# A helical minibinder on a Kribbella recombinase-type domain

A surface of leucines, alanines and a phenylalanine gives a binder plenty of hydrocarbon to bury, but little to fix its orientation. Directional bonds must come from scattered polar side chains and exposed backbone. That was the problem posed by this site on a resolvase/invertase-type recombinase catalytic domain-containing protein from Kribbella. All structures and binding outcomes described here were predicted by computation, and none came from an assay.

Target sequence: MNPADDLDEELFDDVTRPLLVGYIRRGLLSTEDEIAELETDMAVFARLEGYSMGYTYVEYSERTSAALEALVASIGNQENVAVVIPSPLHFLSTAGPLNLRQAFEQATGARVHLLAL

Starting minibinder, 74 residues: SEEAEELLEILDILERILKLFYKFYQRRRRRERRRRGGEDEEEEEEEEEADAQFGREINEDLNYIKREREALRQ

Predicted starting complex, target first:
């Protein structure tokens, strides 16, 4: 019997899955507890959709894009990375002509998923 | 007004985000072209057209932001 096979089959499955990374804008939330709730929802989404859940970037300042910049940097040249956000508002997607989700996907190659719905 | 100030801040954030995306796209494309060597002329032309189209889309979005900012300041 090989101990490594017995012990870590779930871990091997997680390592072979594409990576899912989260992004949250804190300013859109009413409480800090919502961050933990969203992180749980993102992990459930990753499990159901066949991803390994990675880091969740939180943008605490409404005047910067530092967390988004870190997210983009973490993607680098990887082709097996996707992003999940709670709703389009977290990428500042409103009723204007701008499509930041599409621009992000084109710039990075990473698919952006929505938790809601 | 307070609503106009909030909208101007959102436009500033959007502008910074779009510039970030364009900067990252250009950096990634330069690394990809350097790694491949650029030996297939037809493939290179298609990539150059795609790069130009992305740049035009970013520029159109930045021009929209500029127009909206000007309208809010009047």
């Amino acid at each position: 019997m090989n101990p490594a096979d017995d012990l870590d089959e779930e871990l091997f499955d997680d390592v072979t899955r594409p990576l899912l990374v989260g992004y949250i804008r804190r300013g859109l939330l009413s409480t800090e507890d919502e961050i933990a709730e969203l992180e749980t929802d993102m992990a459930v989404f990753a499990r159901l959709e066949g991803y390994s859940m990675g880091y969740t970037y939180v943008e605490y300042s409404e005047r910067t894009s530092a967390a988004l910049e870190a997210l983009v940097a973490s993607i680098g040249n990887q082709e097996n990375v996707a992003v999940v956000i709670p709703s389009p508002l977290h990428f500042l997607s409103t009723a204007g002509p701008l499509n930041l989700r599409q621009a992000f996907e084109q710039a990075t190659g990473a698919r952006v998923h929505l938790l809601a719905l | 007004s307070e609503e106009a100030e909030e909208l101007l801040e959102i436009l500033d954030i959007l502008e910074r985000i779009l510039k970030l995306f364009y900067k990252f796209y250009q950096r990634r494309r330069r690394r990809e072209r350097r790694r491949r060597g650029g030996e297939d002329e037809e493939e290179e032309e298609e990539e150059e057209e795609a790069d130009a189209q992305f740049g035009r889309e970013i520029n159109e979005d930045l021009n929209y932001i500029k127009r909206e900012r000007e309208a809010l300041r009047q």

The binder's first helix lay against the target helices bearing L68 and F104, while its second reached from target P97 to A107. Each mutant was made from the best design so far.

## The nonpolar core and its borders

The first mutant combined F21→L, R28→N and D61→K. Binder F21 had touched target L68, L100, A103, F104 and A107, R28 had hydrogen-bonded to the backbone of target Q106 and A107, and D61 had rested on target L98. Predicted binding was judged about equivalent to the start, which was retained. Leucine lost target L68 and L100, and asparagine lost the backbone bonds. Gains elsewhere may have compensated, since lysine reached target N99 and binder E57 bonded to target Q106.

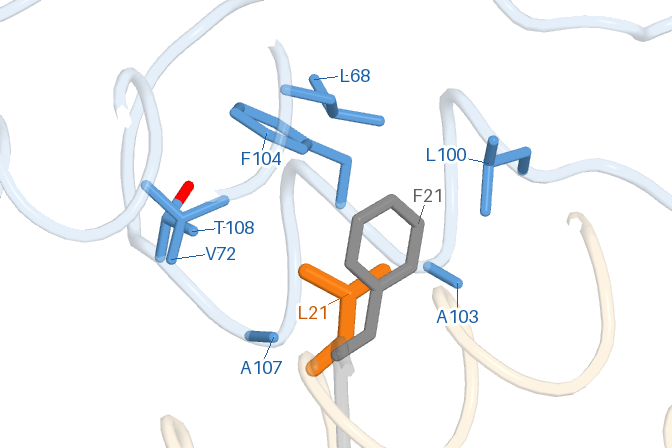
F21→L near target L68, L100 and F104, with the old side chain gray, the new one orange and target residues blue. Throughout, dashed lines are the polar contacts of just the one model drawn; only those that persist from model to model count as bonds in the text.

L14→F replaced a binder leucine that lay against target L92, L98 and L100. On this prediction, the mutation would weaken binding. The ring kept those neighbours and added target T94, but binder R28 lost its bond to target Q106. The extra bulk may have shifted the helix.

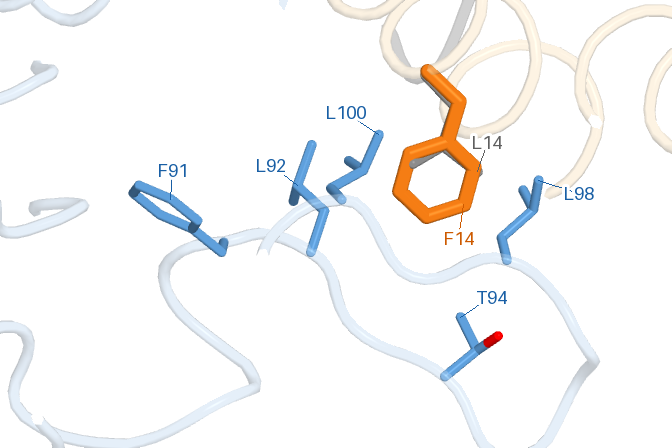
L14→F among target L92, T94, L98 and L100.

I17→V, L20→E and Y25→W came together. Binder I17 had touched target L68 and L100, L20 had covered target L68 and E69, and Y25 had met target A107. Modelled binding trailed far behind the starting design. Valine and tryptophan kept the same partners, but glutamate only grazed target E69, and binder R28 again lost target Q106. Placing an acid beside an acid at the expense of nonpolar contact was a plausible cause, though not an isolated one.

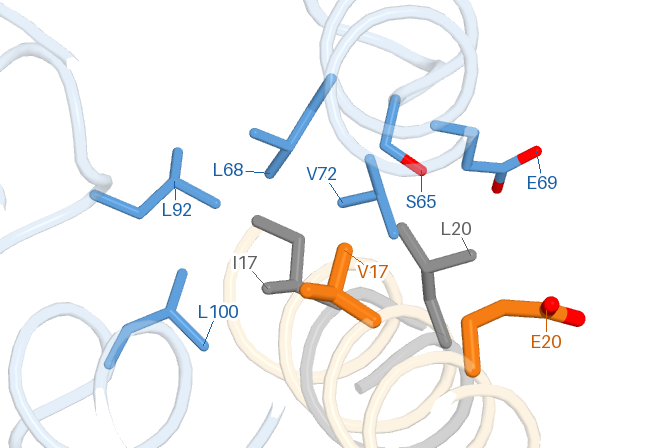
I17→V and L20→E beside target L68, E69 and L100.

The next mutant carried I13→R, F54→V and E57→Y. Binder I13 had leaned on target L92, F54 had covered target Q106 and A107, and E57 had scarcely reached Q106. Introduced together, the mutations severely impaired predicted binding. No reliable bound arrangement emerged, so contacts could not explain the loss. Either the new charge near a leucine or the removal of the ring might have contributed.

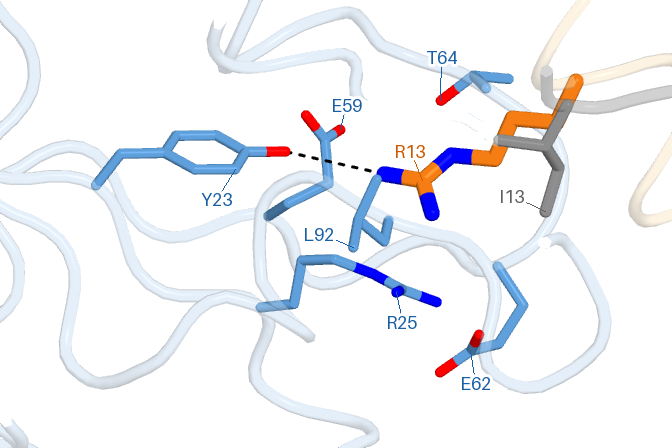
I13→R with target R25, E62, T64 and L92.

L20→V, F54→Q and Y64→F also spanned both binder helices. The old residues had contacted target L68 and E69, Q106 and A107, and P97 and L98, respectively. Against the starting design, computed binding was judged far worse. The mutant could not be placed with confidence, and reduced nonpolar surface at binder positions 20 and 54 remained only a possible explanation.

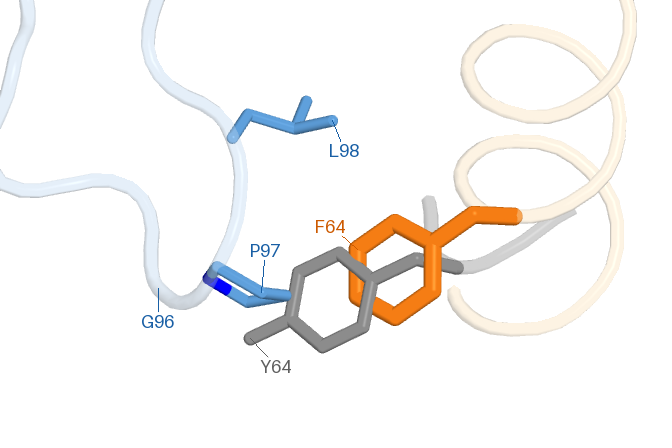
Y64→F beside target G96, P97 and L98.

L20→V was then joined by F21→Q and R28→K. Binder L20 had lain on target L68 and E69, F21 in the cluster around target F104, and R28 against the backbone of target Q106 and A107. The prediction was for much weaker binding, with no dependable structure. An amide would probably be costly to bury in that cluster, but its effect could not be separated from the others.

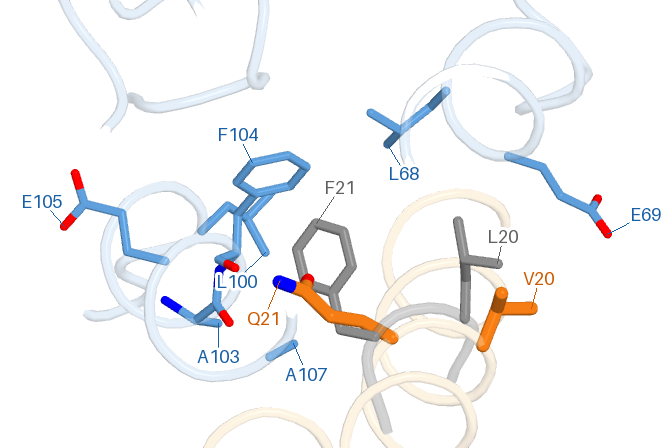
F21→Q and L20→V, overlaid on the earlier design's pose, near target L68, E69 and F104.

Another mutant combined L14→Y, F21→R and R31→L. Binder L14 had touched target L92, L98 and L100, F21 had occupied the nonpolar cluster, and R31 had hydrogen-bonded to target N77. Expected binding fell far short of the start, and the binder's placement was uncertain. Added bulk, a buried charge and a lost hydrogen bond were all candidate causes.

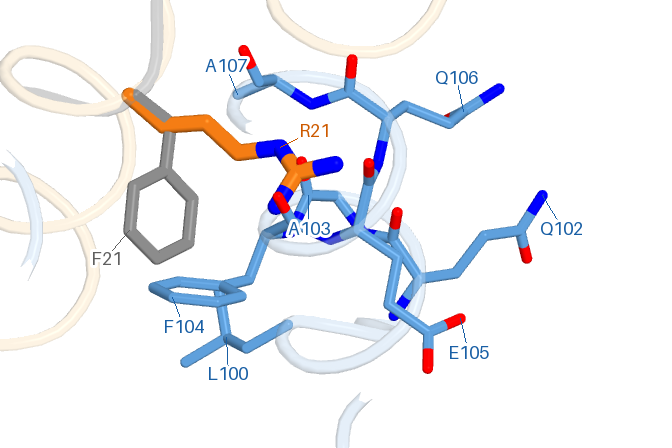
F21→R, overlaid on the earlier design's pose, near target L100, A103, F104 and A107.

## The helix end at target A107 and the loop at target T94

R28→V alone replaced the binder arginine that bonded to the backbone of target Q106 and A107. In the model, this mutation impaired binding. Valine only brushed target G76 and N77, and target A107 lost binder F21 while gaining F24. Arginine suits the free carbonyls at a helix end, and losing those bonds probably mattered. The first mutant had tolerated their loss, but with a polar replacement and new contacts elsewhere.

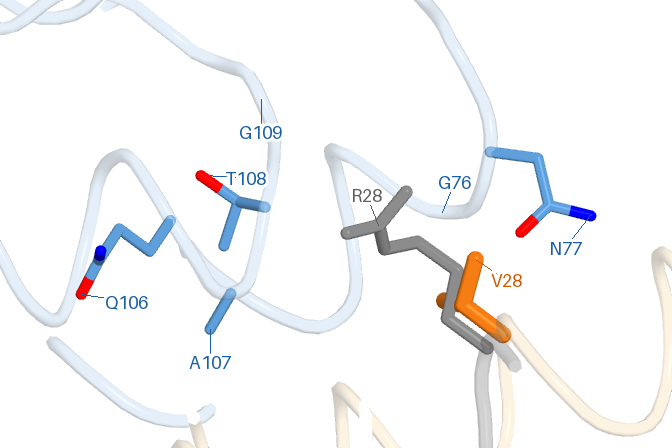
R28→V near target G76, N77, Q106 and A107.

L14→H put a polar ring where the binder's leucine had met target L92, L98 and L100. Predicted binding was judged comparable to the start, which remained the best design so far. Histidine touched target T94 instead, and binder L18 and F24 shed contacts, while binder R16 formed a salt bridge with target E69. Gains and losses apparently balanced.

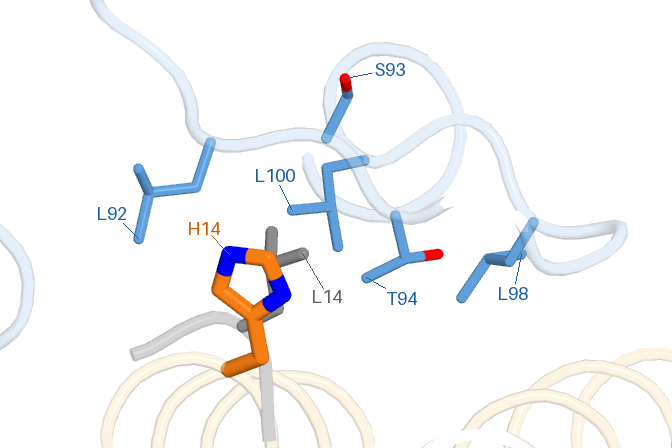
L14→H with target L92, T94, L98 and L100.

## The surface around target V72

L20→F enlarged the binder residue lying on target L68 and E69. On this prediction, the mutation would strengthen binding, and it was carried forward. The ring lay over target E69 and V72, while binder I13, I17 and F24 gained contact with target R63, S65 and A107, respectively. The broader side chain seemed to seat the helix more closely along its length.

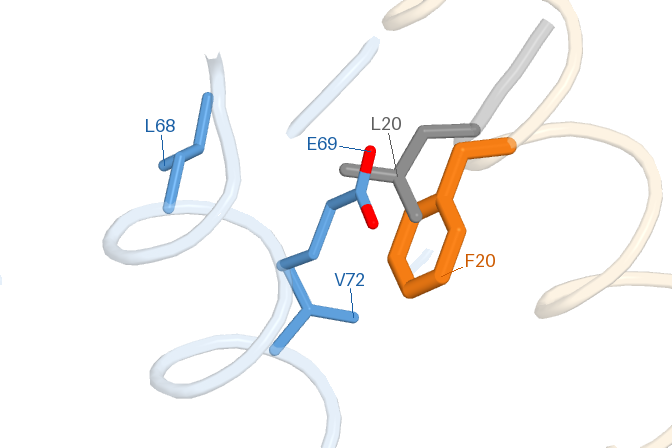
L20→F against target L68, E69 and V72.

On that background came L14→Q, F24→V and D61→Q. Binder L14 had been touching target L92 and L100, F24 had spanned target V72, G76, A107 and T108, and D61 had met target L98. Computed binding surpassed that of the best design so far, and all three mutations were kept.

Binder Q14 hydrogen-bonded to target T94 and the backbone of L92, while binder Q61 stayed on target L98 and bonded to the backbone of N99. The smaller V24 retained target V72 and A107, and binder R28 reached target T108. Glutamine can lay its methylenes against a leucine while its amide engages a loop, which may explain the gain, although no single mutation could be credited.

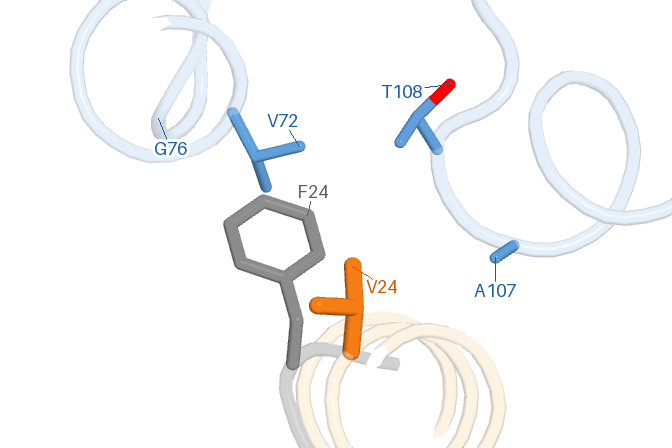
F24→V near target V72, G76, A107 and T108.

## The patch at target F104 and the rim at target R63

F21→L was next made alone, shortening the binder residue that spanned target L68, L100, A103, F104 and A107. It had essentially no effect on predicted binding and was not adopted. Leucine again gave up target L68 and L100. A smaller nonpolar group apparently sufficed, perhaps because binder I17 also covered those leucines.

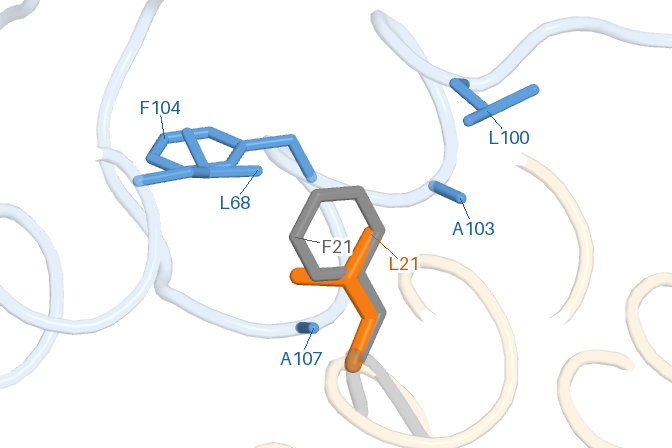
F21→L among target L68, L100, A103, F104 and A107.

I13→L, E60→D and Y64→F followed. Binder I13 had touched target R63 and L92, E60 had lacked a steady partner, and Y64 had rested on target A95, P97 and L98. Modelled binding was judged about equal to the best design so far, which stayed unchanged. Leucine added target T64, aspartate remained unengaged, and phenylalanine lost target A95. The tyrosine hydroxyl appeared dispensable in this combination.

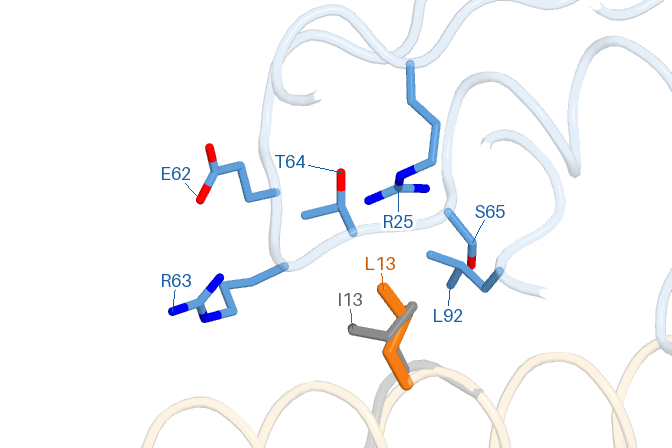
I13→L beside target R63, T64 and L92.

E9→H replaced the binder glutamate that formed a salt bridge with target R63. Binding was predicted to be little different, and glutamate was retained. Histidine lay against the same arginine and hydrogen-bonded to it, which presumably made up for the lost ion pair.

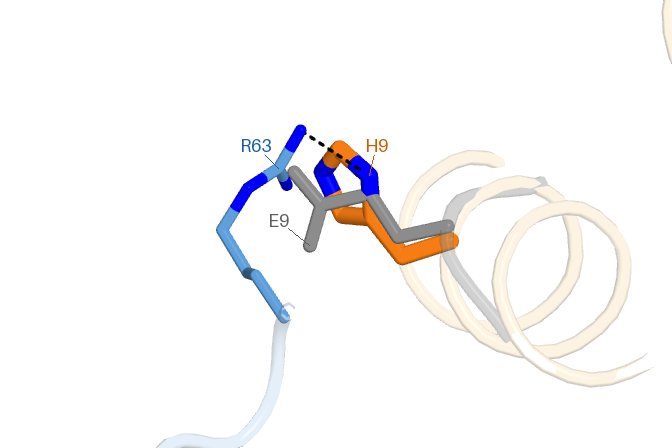
E9→H next to target R63.

I13→L on its own moved the branch point of the binder side chain touching target R63 and L92. Expected binding resembled that of the best design so far, and isoleucine stayed. Leucine again added target T64, while binder F21 lost target A107. The rim seemed to accept either isomer.

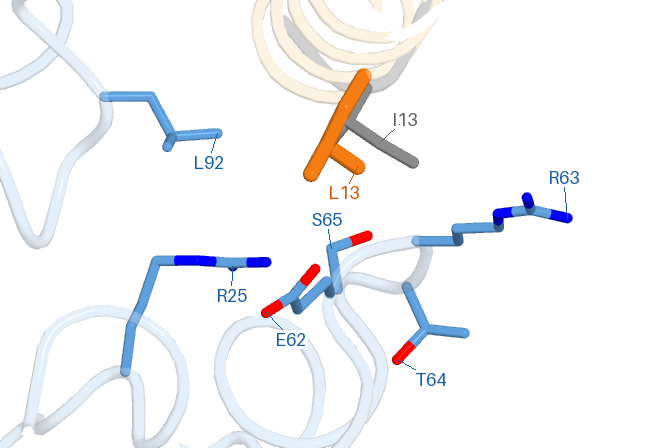
I13→L with target E62, R63, T64 and L92.

## The second binder helix at target Q106

F54→L exchanged the binder ring covering target Q106 and A107 for an aliphatic chain. The mutation impaired predicted binding and was set aside. Leucine reached only Q106, and binder F21 and V24 also lost target A107. The ring probably helped both binder helices close around that small alanine.

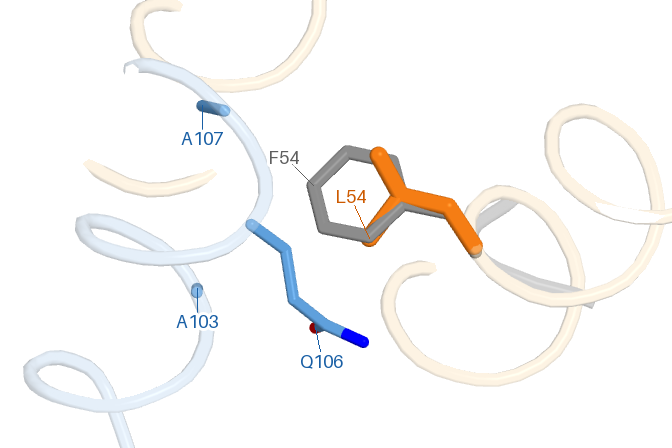
F54→L near target A103, Q106 and A107.

## The interface as a whole

The best design overall carried L14→Q, L20→F, F24→V and D61→Q. Its predicted binding was far better than that of the start, and its interface was modelled with confidence.

Final sequence: SEEAEELLEILDIQERILKFFYKVYQRRRRRERRRRGGEDEEEEEEEEEADAQFGREINEQLNYIKREREALRQ

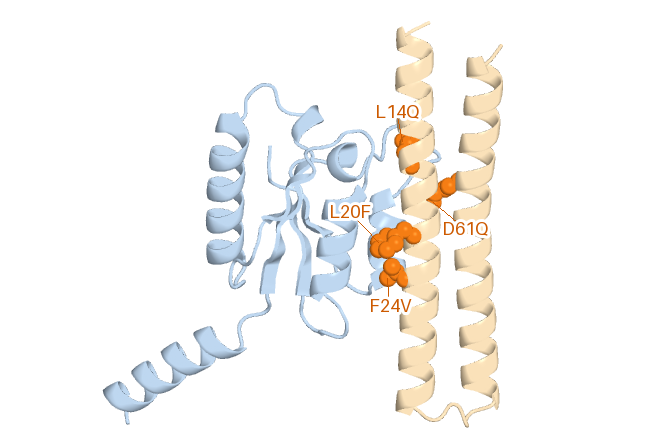
The final complex, with the target pale blue, the binder pale orange and side chains that differ from the start as orange spheres.

The predictions favored a nonpolar core bordered by hydrogen bonds. Binder I13, I17, L18 and F21 covered the target's leucine-rich surface, with Y64 and I65 on target L98. Single mutations supported phenylalanine over leucine at binder position 20, facing target E69 and V72, and at position 54, facing target Q106 and A107. Leucine served about equally well at binder positions 13 and 21, as did histidine at 9.

At the borders, the models favored long polar side chains able to reach target backbone: arginine at binder position 28, and glutamines at 14 and 61, supported only as a set with valine at 24. They argued against phenylalanine at 14 and valine at 28. Charged or polar replacements at binder positions 13, 20, 21 and 54 also looked best avoided, although that evidence came entirely from mutants with several changes.